Minibinder variants against a Glomeraceae homing endonuclease

The target is a homing endonuclease from Glomeraceae.

Target sequence: MTRTYPCLTLLHSIWYLNGSKVIPASIFEDLTPVALALWAQGDGTKRNRGFTFNTQCFTLQQAVLLLNVLHIKFGLDCTIYYDRGKPLVHVRSNSMSTFRAIVYPYFHPSMLYKLQ

Starting binder sequence: SHRKRRRIRRLKRGIDRLAQRQIPVNTKIVALQRFVKRAEKAGGSKKAIRRARRRIRHYERRYARIFAQMDRLGARLEAVLAQ

Modelled complex:
């Protein structure tokens, strides 16, 4: 299933990074806990060990930008995970308790299975 | 096939290492940008603001070098995967 709406806010910020080669200030404002929760519900997959954001619309540089933002803003340890040659952002298992605490208040009850 | 898989793993690890190396650089840039924004709003020292902006430019250059290295590895990985 393709989700484009949560990506629009992040795409704007990522596009500025690609054009200016700096992290734009708006990415840190725009990726709020609510936005992260919406993104996780729309484009996230629970893994046996951790959680992966399905970011097929992103280049490698865009995925790495998101990895940086998640670390700097939320303290989440992430890595680049390759699925069928596409670089995705993966939250490592050691950050799952922190990740759940950040997003849980904004998760729809029907989506809570993604946080187990 | 063994050689191709080893090359792919090596490239992926290199890309991840570069991605991790950007974190401390970007942490500095964000902190300095926040300082400048707050100092300008509060009418703070112009000298301190200029100094902070010089440091931002320094870290932006480091970011750009890591960015370029990552682009090179990414292009190599794409080429290997397309074979």
């Amino acid at each position: 299933m393709t989700r484009t709406y949560p990506c629009l806010t992040l795409l704007h910020s990522i596009w500025y990074l690609n054009g200016s080669k700096v992290i734009p200030a708006s990415i840190f404002e725009d990726l709020t806990p609510v936005a992260l929760a919406l993104w996780a519900q729309g484009d996230g997959t629970k893994r046996n060990r951790g959680f992966t954001f399905n970011t097929q619309c992103f280049t490698l540089q865009q995925a790495v930008l998101l990895l940086n933002v998640l670390h700097i803003k939320f303290g989440l340890d992430c890595t680049i995970y390759y699925d069928r040659g596409k670089p995705l952002v993966h939250v490592r298992s050691n950050s799952m308790s922190t990740f759940r605490a950040i997003v849980y208040p904004y998760f729809h009850p029907s989506m809570l299975y993604k946080l187990q | 096939s063994h050689r191709k898989r080893r090359r792919i793993r090596r490239l992926k690890r290199g890309i991840d290492r570069l991605a991790q190396r950007q974190i401390p650089v970007n942490t500095k840039i964000v902190a300095l940008q926040r300082f400048v924004k707050r100092a300008e709003k509060a009418g703070g020292s112009k000298k301190a603001i200029r100094r902070a902006r010089r440091r931002i430019r320094h870290y932006e250059r480091r970011y750009a070098r890591i960015f370029a290295q990552m682009d090179r590895l990414g292009a190599r990985l794409e080429a290997v995967l397309a074979q």

All structures and binding effects here are computed; none is measured.

Step 1. With T27E in place, predicted binding falls sharply. Thr27, on the binder's first helix, only grazes the target's Ile72, yet with Glu27 the binder can no longer be placed reliably on the target. A longer, charged side chain may be hard to accommodate beside that nonpolar residue. The starting design remains the baseline, the best design so far and the one on which each swap is made.

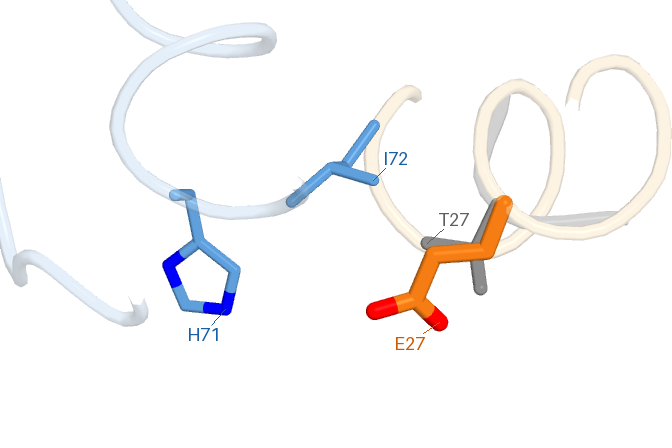
T27E beside target His71 and Ile72, with the old side chain in gray, the new one in orange and target residues in blue. The close-ups each come from a single predicted structure, whose polar contacts are dashed; the text counts only contacts that most of the models share.

Step 2. Applied to the baseline, Y63W is predicted to strongly disfavor binding. Tyr63, on the binder's second helix, rests against Lys21 in a target loop, while the Trp63 variant has no trustworthy bound arrangement. Both side chains are aromatic, so the trouble may be the bulk of the indole or the loss of the tyrosine hydroxyl. Tyr63 stays.

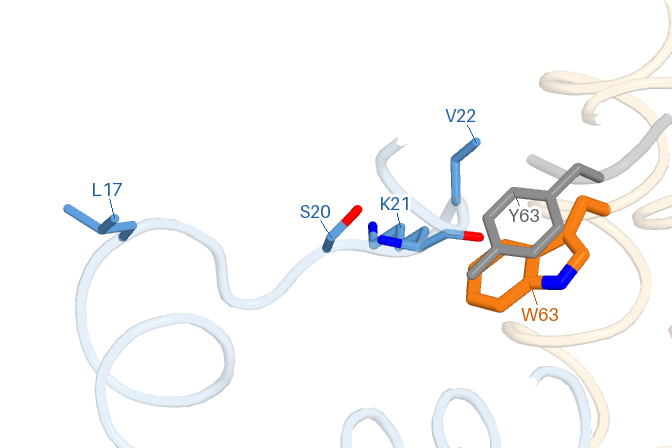
Y63W with the target's Leu17, Ser20, Lys21 and Val22.

Step 3. Computed binding with E60A improves greatly. Glu60, on the binder's second helix, lies against the target's Val22, which Ala60 hardly reaches. Elsewhere, binder Gln22 gains a hydrogen bond to target Asn68. A plausible reading is that holding a carboxylate against a nonpolar loop residue costs more in lost hydration than the contact repays; alanine also suits a helix well. E60A enters the baseline.

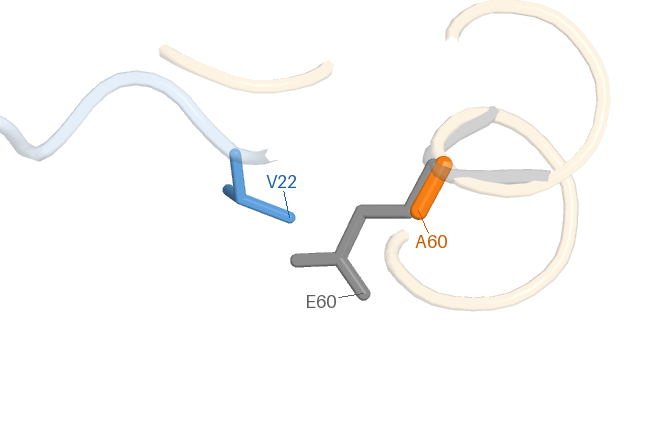
E60A next to the target's Val22.

Step 4. D16S greatly weakens modelled binding to the target. Asp16, on the binder's first helix, hydrogen bonds to the backbone of Ile80 in a target strand. With Ser16, the binder's placement becomes uncertain. Serine can also form hydrogen bonds, but it is shorter and uncharged, and probably cannot replace the carboxylate's hold on that backbone. Asp16 is retained.

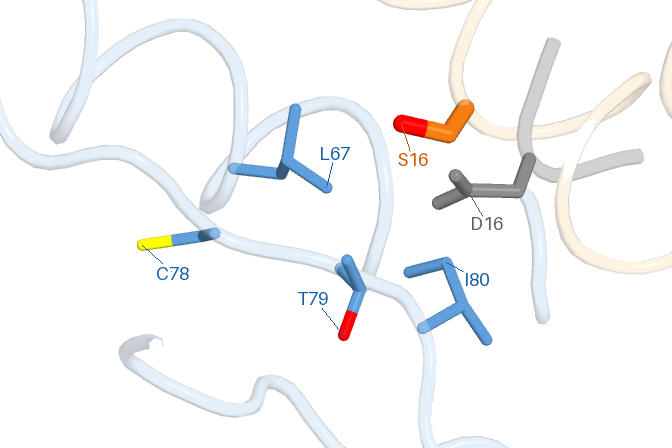
D16S with target Leu67, Cys78, Thr79 and Ile80.

Step 5. M70L is likely an improvement. Met70, on the binder's second helix, contacts Leu60, Gln61 and Val64 along a target helix, and Leu70 keeps Gln61 and Val64. Target Asn68 also changes partners, gaining a hydrogen bond with the backbone of binder Ala19 and losing the one with binder Gln22. Leucine is less flexible than methionine and may settle on this largely nonpolar patch at a lower cost. The baseline now carries E60A+M70L.

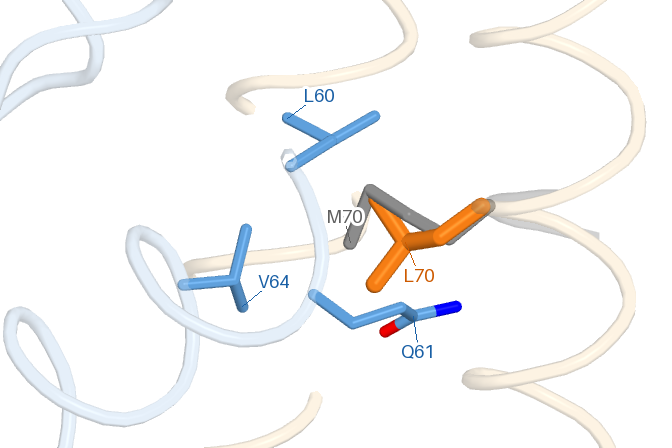
M70L against target Leu60, Gln61 and Val64.

Step 6. The binder with Q22S is expected to bind the target about as avidly as the baseline. Gln22, on the binder's first helix, skims target Val64 and Asn68, whereas Ser22 hydrogen bonds to Asn68. Binder Ala19 and Ile23 lose their backbone bonds to Asn68, and Ile23 its packing there. Meanwhile binder Ile15, Asn26 and Leu70 pick up packing against target Tyr82, Asn68 and Leu60, respectively. Gains and losses appear to cancel, and the swap is not kept.

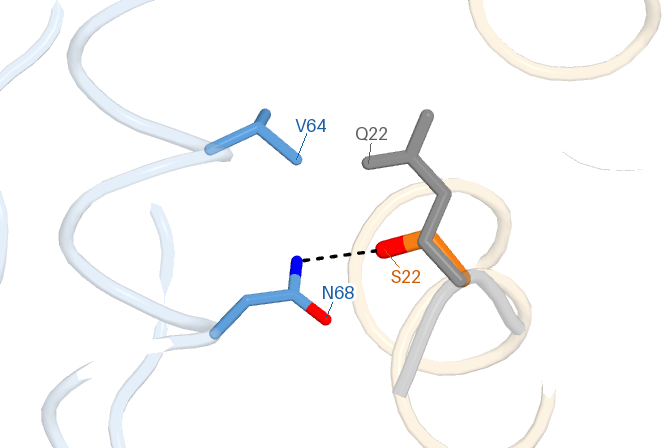
Q22S near the target's Val64 and Asn68.

Step 7. With I23F in place, computed binding drops steeply. The binder's Ile23, on its first helix, nestles against Asn68 and His71 of a target helix, and its backbone hydrogen bonds to Asn68. The Phe23 variant yields no dependable model of the complex. A rigid ring may be too large for a spot where the helices approach so closely. The baseline is unchanged.

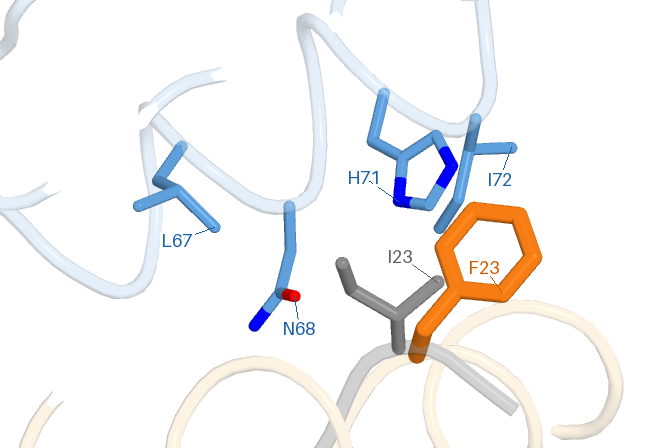
I23F among target Leu67, Asn68, His71 and Ile72.

Step 8. Applied to the baseline, I23K heavily disfavors predicted binding. Binder Ile23 offers a compact hydrocarbon surface to target Asn68 and His71; with Lys23, it is unclear how the binder would sit at all. Lysine lacks the branched shape and brings a charge that is probably costly to shield from water here. The swap is dropped.

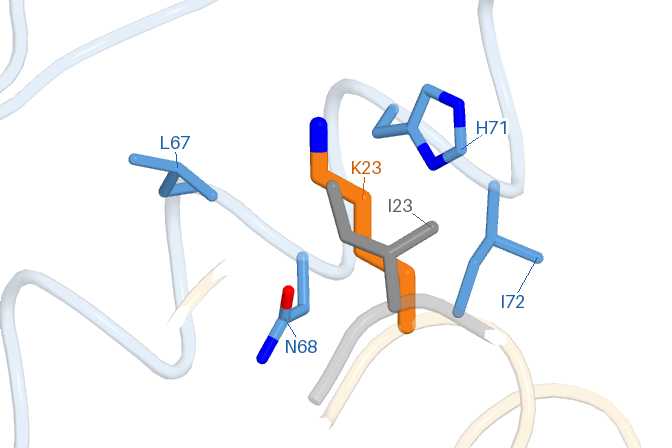
I23K with the target's Leu67, Asn68, His71 and Ile72.

Step 9. Modelled binding with I23V worsens. The binder's Val23 keeps the backbone hydrogen bond to target Asn68 and still touches Asn68 and His71, so a change of partners does not explain the decline. Valine is isoleucine shortened by a carbon, and it presumably fills the same space less completely. The binder keeps Ile23.

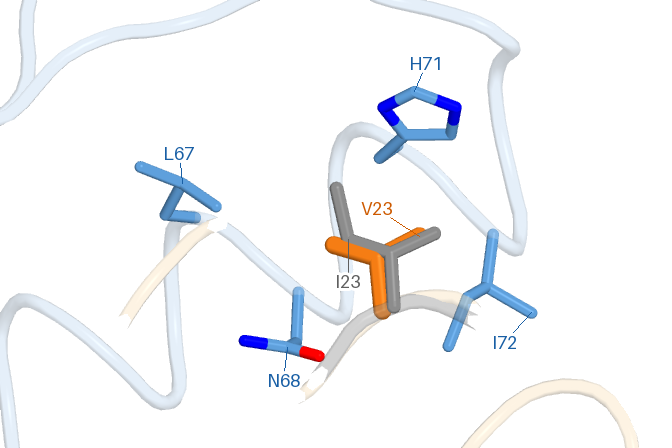
I23V facing target Leu67, Asn68, His71 and Ile72.

Step 10. F67D leaves predicted binding to the target about unchanged. Phe67, on the binder's second helix, leans on target Gln61 and hydrogen bonds to it through the backbone. Asp67 instead forms a salt bridge with target Lys21, and binder Leu70 loses its contact with Gln61. The charge pair may offset these losses, or the ring may contribute little in the first place. The baseline keeps Phe67.

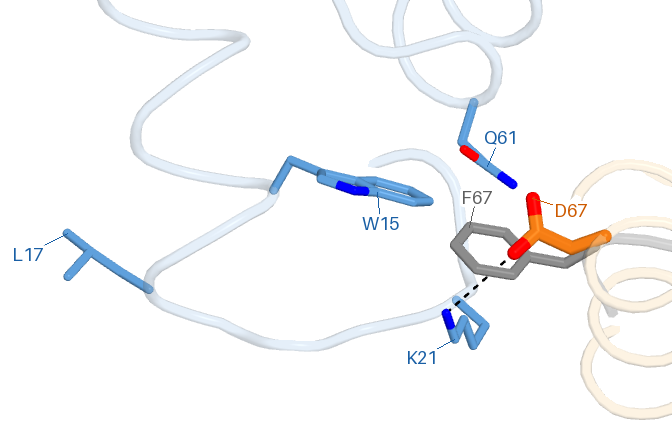
F67D with target Trp15, Leu17, Lys21 and Gln61.

Step 11. I23T is likely a major setback. The binder's Thr23 keeps the backbone bond to target Asn68, adds a side-chain hydrogen bond to it, and packs against His71 and Ile72 where isoleucine meets Asn68 and His71. Binder Asp16 gains a bond to target Thr79, but binder Ala19 loses its backbone bond to Asn68 and binder Leu70 comes off target Gln61. The added polar contacts apparently cannot make up for isoleucine's nonpolar bulk. The swap is set aside.

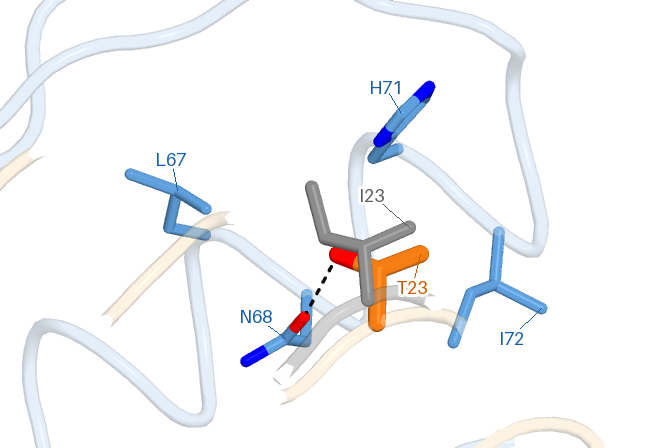
I23T alongside target Leu67, Asn68, His71 and Ile72.

Step 12. The binder with V30I is predicted to bind about as avidly as the baseline. Val30, on the binder's first helix, touches target Phe28, and Ile30 extends that contact to the target's own Ile23 and Ala25. There seems to be room for a slightly larger nonpolar group, though covering more surface brings no clear benefit. Val30 stays.

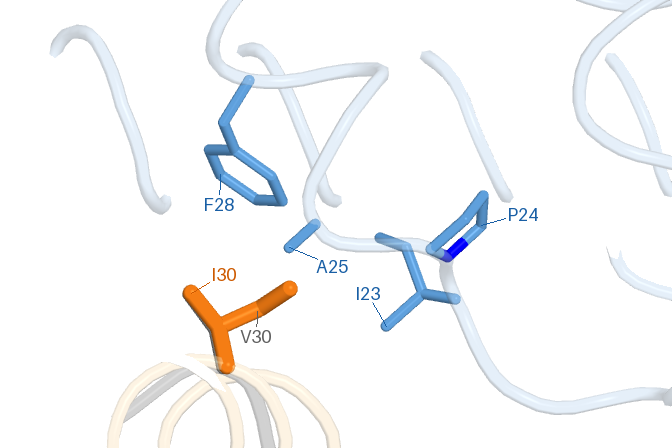
V30I with the target's Ile23, Pro24, Ala25 and Phe28.

Step 13. With L77Y in place, computed binding stays roughly level. Leu77, toward the end of the binder's second helix, sits against Tyr82 on a target strand, and Tyr77 does the same. The target ring seems to accept an aliphatic or an aromatic neighbor, and the new hydroxyl finds no hydrogen-bond partner on the target. Leu77 is retained.

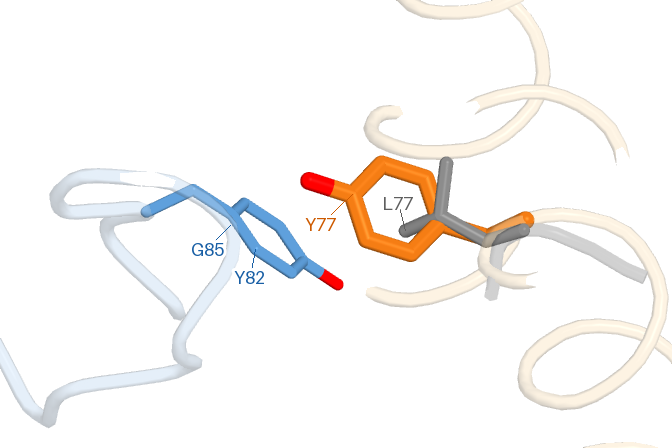
L77Y beside target Tyr82 and Gly85.

Step 14. Applied to the baseline, G74V strongly disfavors modelled binding. Gly74, on the binder's second helix, has only a glancing contact with target Leu60, while Val74 presses against it. Binder Phe67 loses its backbone hydrogen bond to target Gln61, and binder Asp16 gains a bond to target Thr79. Although valine and leucine are chemically compatible, the added branch may act as a wedge where glycine allows a close approach. Gly74 stays.

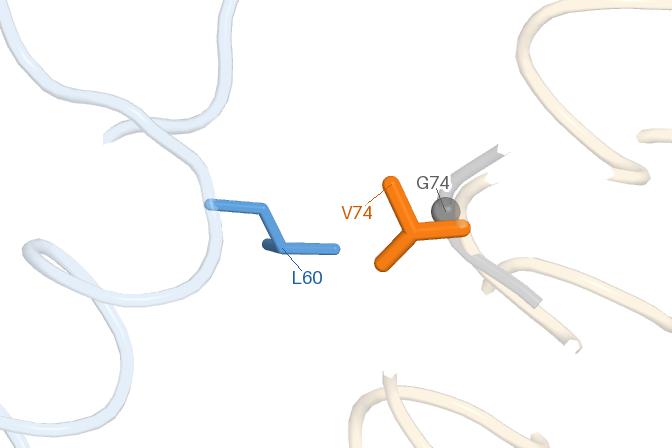
G74V opposite the target's Leu60.

Step 15. Predicted binding with F67S holds. The binder's Ser67 preserves the backbone hydrogen bond to target Gln61 but gives up the packing of the phenyl ring. Binder Leu70 also leaves Gln61, as binder Asp71 comes to rest against it. With both serine and aspartate tolerated, the ring at position 67 looks dispensable. The baseline is unchanged.

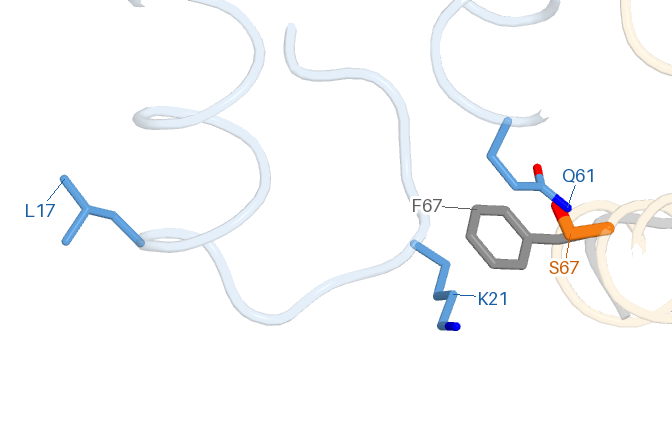
F67S with target Leu17, Lys21 and Gln61.

Step 16. I23H is expected to weaken binding to the target severely. In place of binder Ile23's defined fit against target Asn68 and His71, His23 gives no reliable docking. Histidine is flat and polar, and its result agrees with the other swaps here: the site appears to select for both the shape and the nonpolar volume of isoleucine. The swap is not carried forward.

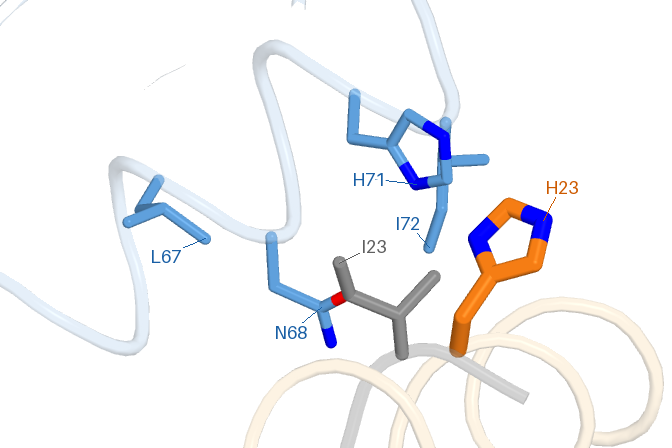
I23H near target Leu67, Asn68, His71 and Ile72.

Step 17. D71T is likely a setback. Asp71, on the binder's second helix, hydrogen bonds to target Gln61, and so does Thr71, which leaves the result unexplained by contacts alone. A carboxylate may be the better partner for the glutamine amide, or beta-branched threonine may sit less comfortably in the helix. Asp71 is kept.

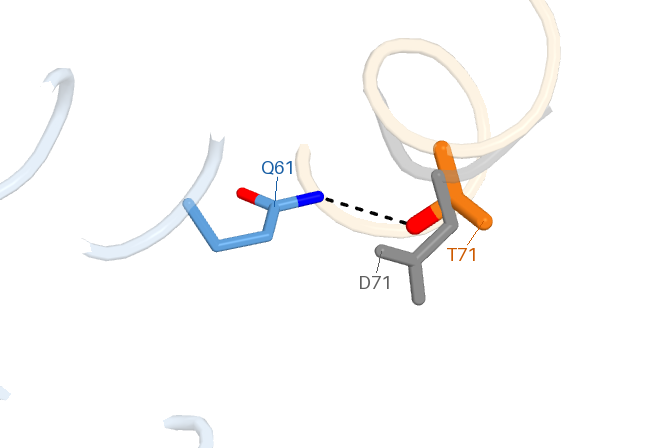
D71T next to the target's Gln61.

Step 18. The binder with R34K should, by prediction, bind about as avidly as the baseline. Arg34, on the binder's first helix, just brushes target Phe28, and Lys34 makes no lasting contact with the target. The position seems peripheral, and the swap preserves its positive charge. Arg34 stays.

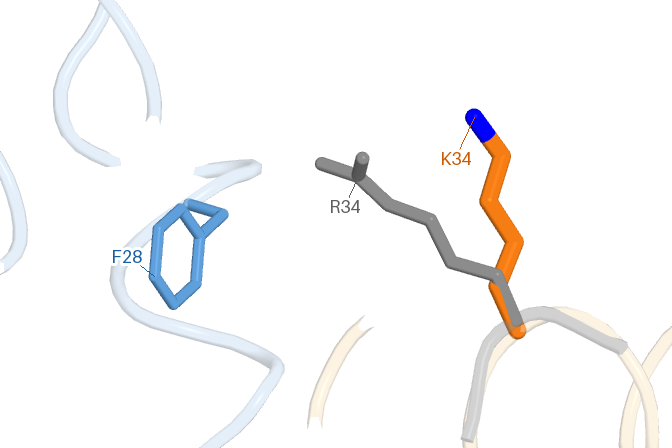
R34K with the target's Phe28.

Step 19. With N26Y in place, predicted binding falls a long way. Asn26, on the binder's first helix, touches the target's Ile23 and hydrogen bonds to its Asn68. Tyr26 loses that bond and spreads over target Ile23, Phe28, Leu65, Asn68, Val69 and Ile72, and the binder shifts. Binder Ile23 loses its backbone bond to Asn68, while binder Tyr63 leaves target Lys21 and Val22 to bond with Asn68. Binder Ile15 and Ile23 gain contacts with target Tyr82 and Ile72, respectively. The large ring probably makes room for itself by displacing a better arrangement. The swap is dropped.

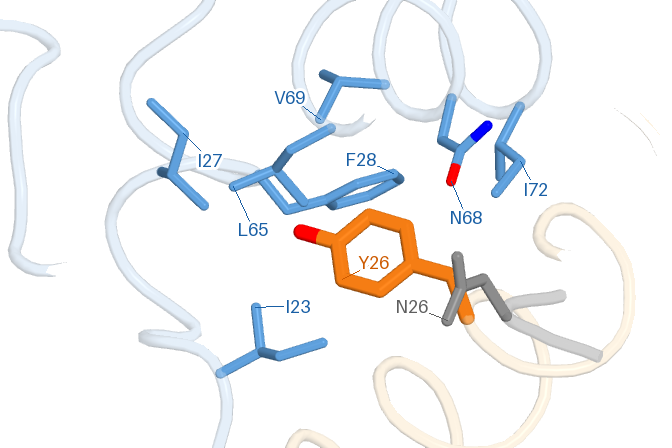
N26Y among target Ile23, Ile27, Phe28, Leu65, Asn68, Val69 and Ile72.

The best design overall carries E60A+M70L. It is predicted to bind far better than the starting design, and its interface is modelled with confidence.

Final binder sequence: SHRKRRRIRRLKRGIDRLAQRQIPVNTKIVALQRFVKRAEKAGGSKKAIRRARRRIRHYARRYARIFAQLDRLGARLEAVLAQ

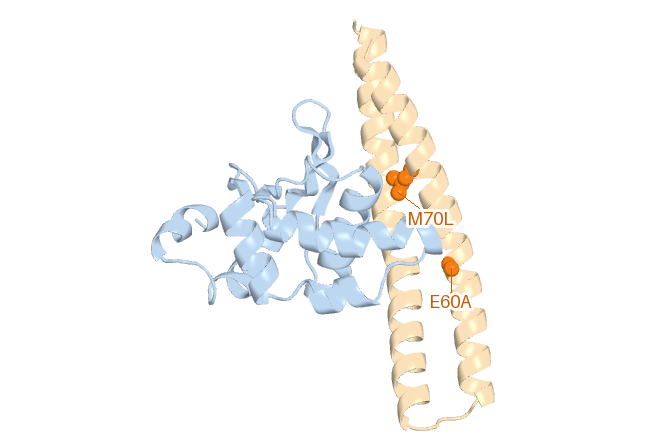
The whole final complex, with the target in pale blue, the binder in pale orange and the E60A+M70L side chains as orange spheres.

The predictions favor a binder that fits closely along the target helix running from Leu60 to Ile72. At its center, target Asn68 hydrogen bonds with binder Asn26 and the backbones of binder Ala19 and Ile23. Binder position 23 does best with isoleucine: valine is worse, and threonine, lysine, histidine and phenylalanine are far worse. At position 26 the small amide is much preferred to tyrosine. On the binder's second helix, leucine is favored over methionine at 70, against target Gln61 and Val64, and aspartate over threonine at 71.

On either side of that target helix, the predictions favor aspartate at binder position 16, reaching the strand backbone at target Ile80, and tyrosine at 63 with alanine at 60, facing the target's Lys21 and Val22 loop. Binder positions 22, 30, 34, 67 and 77 tolerate the swaps tried, without clear gain.

The changes to avoid, as modelled, are glutamate beside nonpolar target residues, at binder positions 27 and 60, and added bulk where the fit seems already close, as with tyrosine at 26, tryptophan at 63 or valine for glycine at 74. Extra contacts alone do not predict stronger binding to this target; side chains that fit the available space and preserve the existing alignment fare best.